The starting design is a 63-residue minibinder that rests its first and third helices against a bacterial methylated-DNA--[protein]-cysteine S-methyltransferase.

Starting binder: SDDELDRALEEAYSVYMKSADAEEIAERAKLVKAISPEDLEDFLESVGEKNPELAEKIRKLMQ

Target: MILNFVERYLFSSKWLSLEVVWSGGRAVRINLNPKKGNHASNPPEEVSSFFKQLESYLEGNRVNFKLPLDFSKASGFGIKVLEVLGRTDCGETLSYAELAERAGYPKAARAVGRIMAKNPFPIVIPCHRVIGKKGGLAGFAGGIELKKRLLEHESGMTKRL

Predicted complex (target, then binder):
Amino acid sequence: MILNFVERYLFSSKWLSLEVVWSGGRAVRINLNPKKGNHASNPPEEVSSFFKQLESYLEGNRVNFKLPLDFSKASGFGIKVLEVLGRTDCGETLSYAELAERAGYPKAARAVGRIMAKNPFPIVIPCHRVIGKKGGLAGFAGGIELKKRLLEHESGMTKRL
Amino acid sequence: SDDELDRALEEAYSVYMKSADAEEIAERAKLVKAISPEDLEDFLESVGEKNPELAEKIRKLMQ
């Protein structure tokens, strides 16, 4: 197997920080709150465009993130769950059971929860929108406070009319 | 481990996506049974919501 060259590109703002791990013309992972260092300059156009979309999102605009994602390590089950979640809108929330049902796997909330805990592309695949029935926020890679912040931010977008 | 269970669950649900062969599904779900009988039960209930006969055949094969 030939190893692809891997680059890490940083996005920083007042309350959202992430890195795009880039290889072979696709994002292979997004890490929230990355450690400092090891970030390249001059991201490719796809990553630069995504970072401009993140700036627009942080300004309160609805954005359809267009970042090429590498799903080669995901199972068919995992891809289905992530695709359904990726089609949700800002301001929408759903339970693990609702996501399981929409993905075509009724009664599979526990298995879906495991997929969500390992989401390789937070923000672009909006796992922060999945909440427990009593408002539980555990299982988000960026932590409870960032999850709350993202949900509040997106709720503000739905009020703009 | 959680990684082993995650892989086992993903295989079981993925093979069910592709196949209605109870023997094939039962074979691929064996590791789920060994690690987490509770998660196997969730899987069988999920199958049974759409195909109760298939779920019952799988249950019998895995007894």

On helix 1, the binder's D2, D3 and D6 pair with the target's R114 and K118, while Y13 nestles among target residues F77, Y105, A108 and A111. Helix 3 brings acidic side chains to the target's R110 and follows its loop from G104 to K107. All structures and binding effects described here, however believable, are computed rather than measured. Each candidate is compared with the parent sequence, the best design up to that point.

What does the swap E49V do on helix 3? It is expected to help, and it is kept. Valine gives up a salt bridge with the target's K107 but still leans on P106 and K107, suggesting that nonpolar contact suits the proline ring and lysine's hydrocarbon stem.

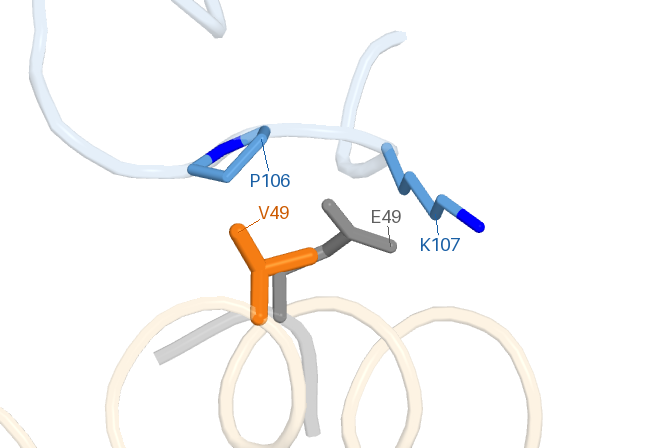
E49V beside target P106 and K107, with the old side chain gray, the new one orange and target residues blue. These views use one predicted model apiece and draw its polar contacts as dashes; the description keeps to bonds found in a majority of the models.

How does E10L fare on helix 1? It is expected to hurt badly and is dropped. Leucine keeps contact with the target's I115 and reaches F77, but loses the hydrogen bond to S75. Binder D2 also loses its salt bridge with R114. Added hydrophobic contact need not improve a design.

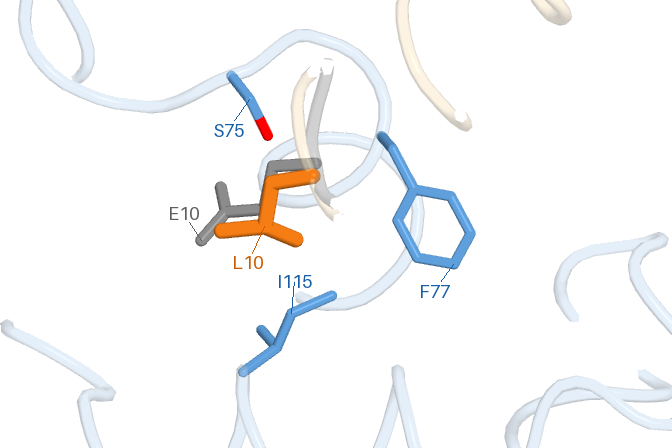
E10L with target S75, F77 and I115.

What follows from combining S36K, D42W and E45Q? The set is expected to hurt greatly, so the parent sequence stands. Before, binder D42 paired with the target's R110, E45 grazed K107, and loop residue S36 had no lasting contact. Now the binder cannot be placed reliably, and no single swap can be blamed.

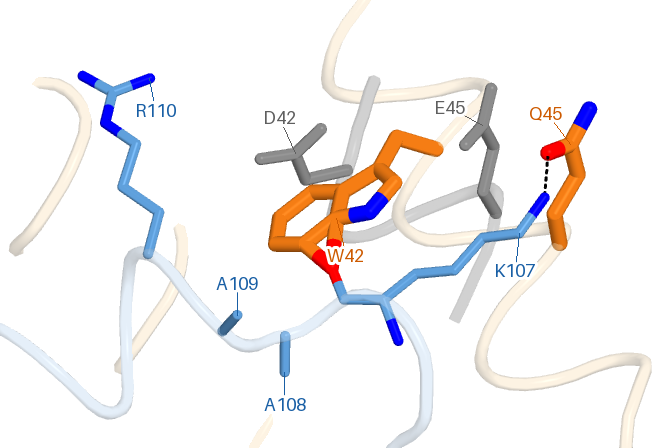
D42W and E45Q near target K107 through R110.

Does L5S on helix 1 make a difference? Yes, it is expected to hurt, and leucine stays. Serine seems too short to replace leucine against the target's R114. That arginine also exchanges its salt bridge with binder D2 for one with D39.

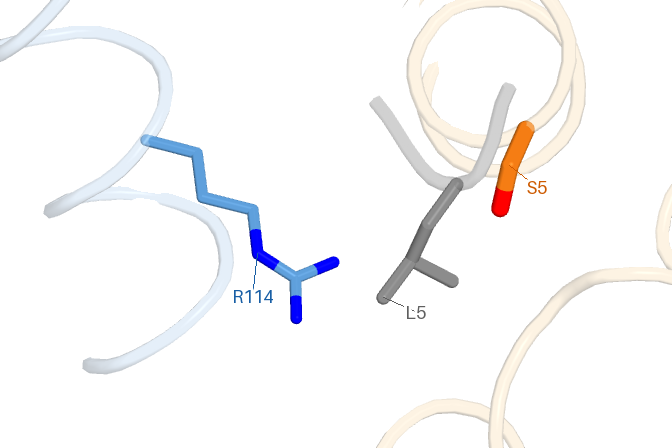
L5S beside target R114.

What about S14D, farther along that helix? This swap is expected to help and enters the parent sequence. Aspartate keeps serine's hydrogen bonds to the target backbone at G76 and F77 while fitting against S75 and G76. A carboxylate often suits the exposed amides at the start of a helix, which may apply here.

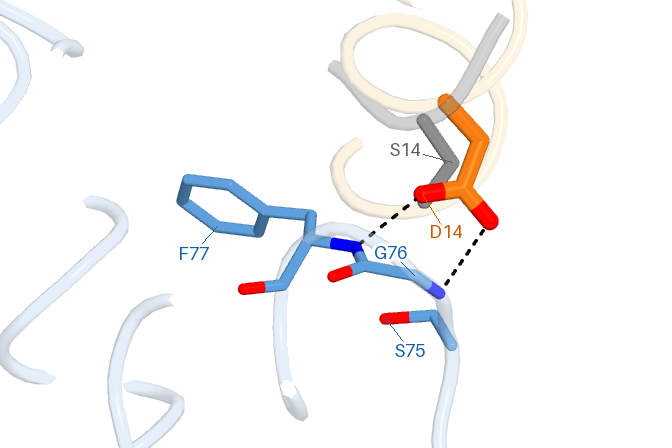
S14D with target S75, G76 and F77.

What comes of E45N on helix 3? It is expected to help and is carried forward. Glutamate lay against the target's K107, whereas asparagine only brushes it, so the contacts do not explain the gain.

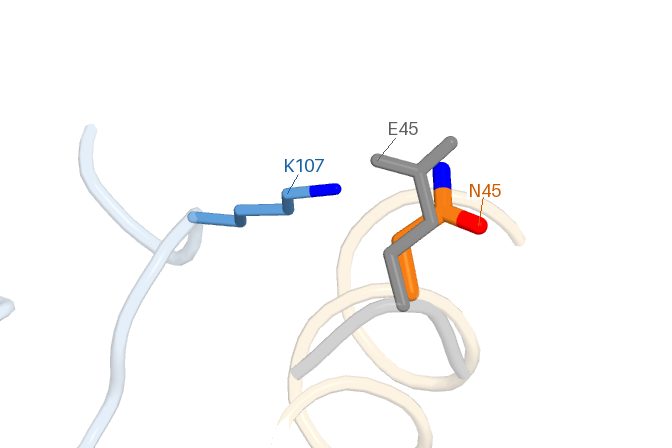
E45N next to target K107.

Does the neighboring swap S46T matter? It is expected to make little difference and is not adopted. Threonine meets the target's Y105 and moves a hydrogen bond from the backbone of P106 to that of K107. Binder N45 settles against K107 while E10 loses its bond to S75, so gains and losses may cancel.

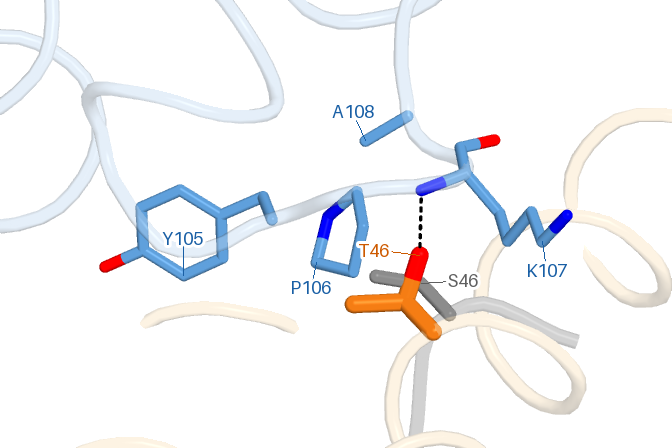
S46T along target Y105 through A108.

How does a candidate with L5M, E10Y and Y13H do? These helix 1 swaps are expected to hurt severely and are discarded. Binder L5 had touched the target's R114, E10 had bonded to S75, and Y13 had filled the patch around F77 and Y105. With all three altered, no dependable binding arrangement emerges, and their effects cannot be separated.

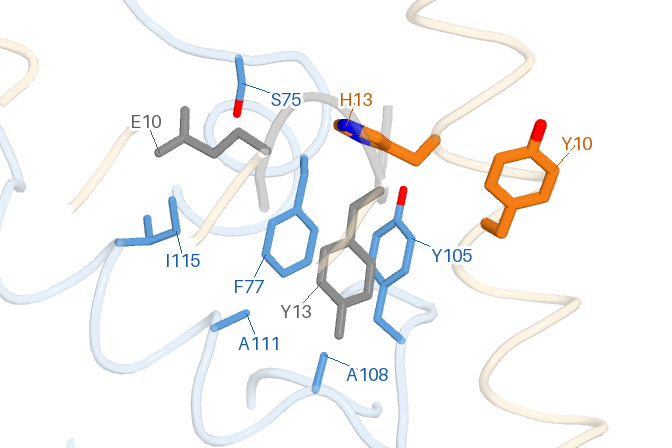
Y13H and E10Y amid target S75, F77, Y105, A108, A111 and I115.

What if S46T comes with D2E and M17D? The trio is expected to help, and all three are retained. Binder E2 holds the target's R114 as D2 did, and T46 repeats its earlier contacts. On helix 1, residue 17 trades contact with G76 for a salt bridge to K80 and a hydrogen bond to Y105. These polar links may contribute, though no candidate tests M17D alone.

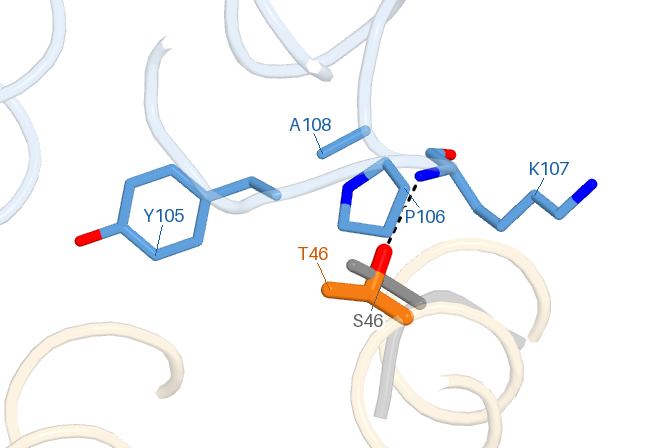
S46T with target Y105, P106, K107 and A108.

Where do E10D, S19G and D42E lead? They are expected neither to help nor to hurt overall, leaving the parent sequence unchanged. Binder E42 replaces the salt bridge to the target's R110 with hydrogen bonds to the backbone of A109 through A111. The shorter D10 loses I115, and loop position 19 stays out of contact. Some packing is also lost elsewhere, perhaps offsetting the new bonds.

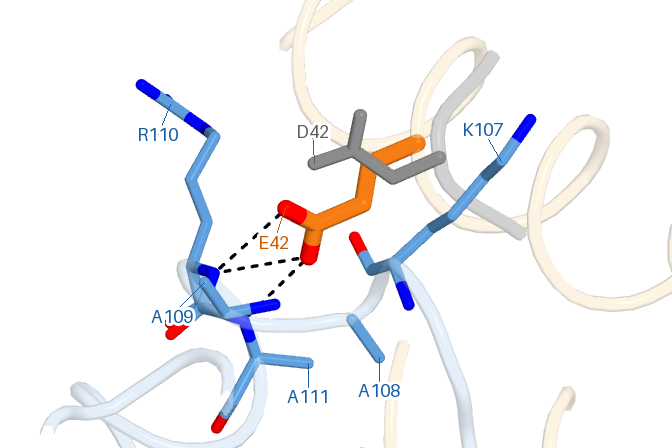
D42E beside target K107 through A111.

And D42E together with D14G and D39N? This candidate is expected to hurt binding sharply and is set aside. It has no trustworthy position on the target. Glycine removes the side chain that engaged the target's G76 and F77, and the other swaps alter two partners of R110, so either region could be responsible.

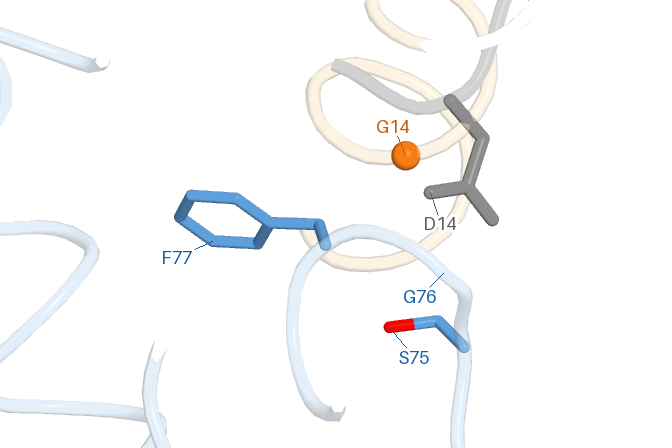
D14G near target S75, G76 and F77, with the candidate laid onto the earlier design's pose.

What does E10Y do by itself? It is expected to hurt and is not kept. Tyrosine adds the target's F77 to existing contacts with S75 and I115, while binder E38 loses its packing against R110. Together with E10L, this suggests that large hydrophobic groups fit poorly here.

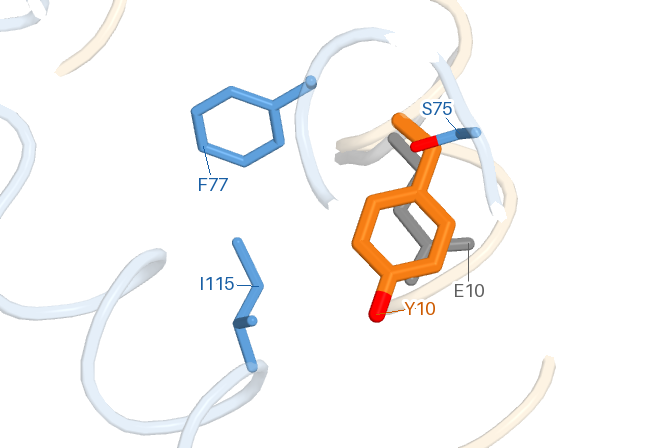
E10Y among target S75, F77 and I115.

How does D6Y play out on helix 1? The swap is expected to hurt, so aspartate remains. Tyrosine lies against the target's R114, I115 and K118 but cannot form aspartate's salt bridges with R114 and K118. Charge appears to matter more than bulk here.

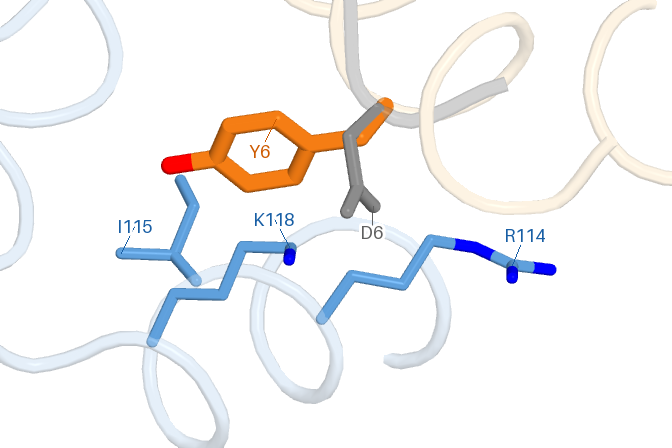
D6Y facing target R114, I115 and K118.

What is the effect of E10G, Y16M and L40A? Together they are expected to help, giving a new parent sequence. Binder G10 leaves the target's I115 and only skims S75 and F77. On the same helix, M16 reaches Y105, where Y16 had no stable contact, while position 40 on helix 3 stays off the interface. Binder D14 gains contact with S75 and K50 bonds to G104, although D39 loses its salt bridge with R110. The benefit cannot be assigned to one swap.

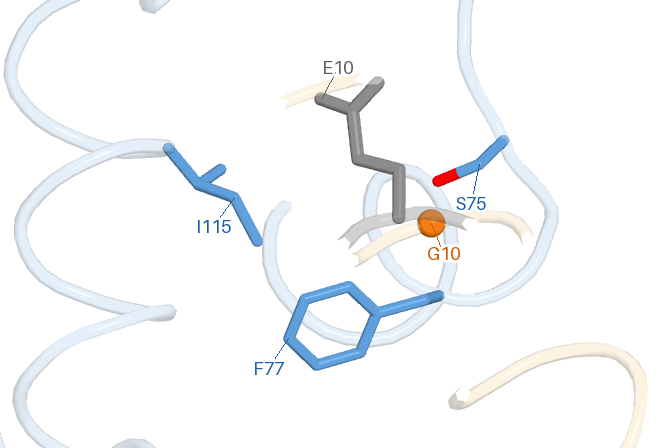
E10G with target S75, F77 and I115.

Does K50R on helix 3 change anything? Binding is expected to stay much the same, and lysine is retained. Either side chain donates a hydrogen bond to the target backbone at G104.

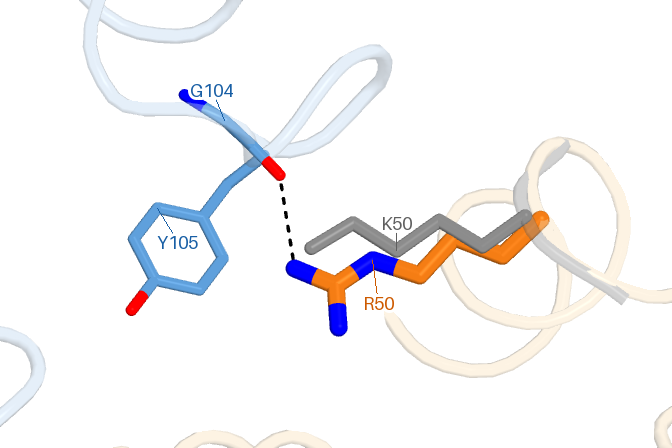
K50R near target G104 and Y105.

What happens with G10N? It is expected to be about neutral, so glycine stays. Asparagine makes a hydrogen bond to the target's S75, and binder D39 regains its salt bridge with R110, but D14 slips away from S75. The bond to S75 therefore seems dispensable in this setting.

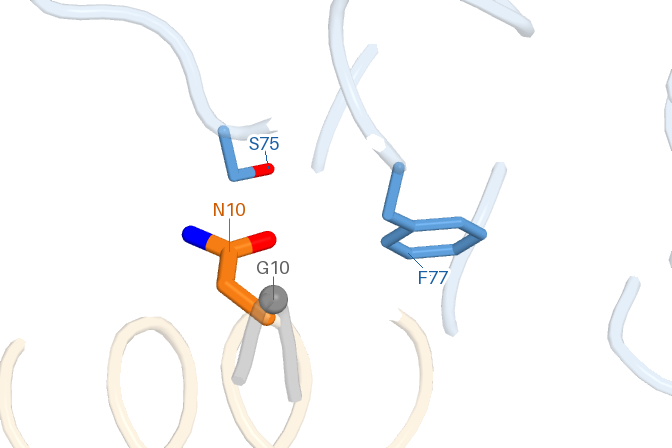
G10N beside target S75 and F77.

The best design overall carries D2E, E10G, S14D, Y16M, M17D, L40A, E45N, S46T and E49V. It is predicted to bind far better than the starting design, with a confidently modelled interface.

Final binder: SEDELDRALGEAYDVMDKSADAEEIAERAKLVKAISPEDAEDFLNTVGVKNPELAEKIRKLMQ

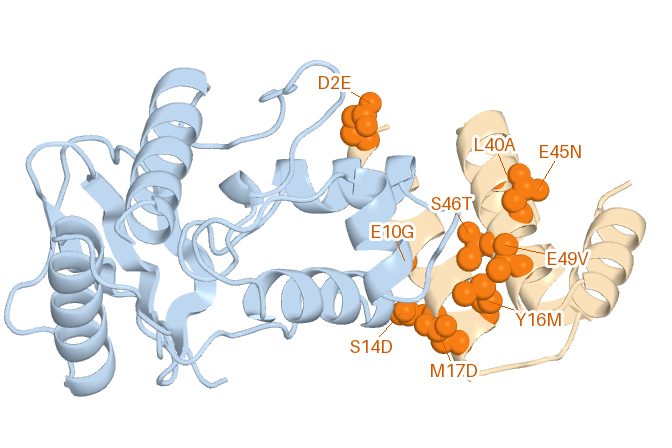
The final complex, with the target pale blue, the binder pale orange and side chains that differ from the start as orange spheres.

Against this target, the predictions favor acidic groups around a nonpolar center. Helix 1 does well with acids at 2, 3 and 6 for the target's R114 and K118, leucine at 5 against R114, and aspartate at 14 for the backbone of G76 and F77. Binder L9 and Y13 cover the patch formed by F77, Y105, A108 and A111. Binder M16 and D17 engage Y105, with D17 also reaching K80, though both are supported only by combined swaps.

On helix 3, the favored design keeps acids near the target's R110. It meets the G104 to K107 loop with asparagine at 45, serine or threonine at 46, valine at 49, and lysine or arginine at 50. The predictions argue against bulky hydrophobic residues at 10, a small polar residue at 5, and an aromatic ring in place of the charge at 6.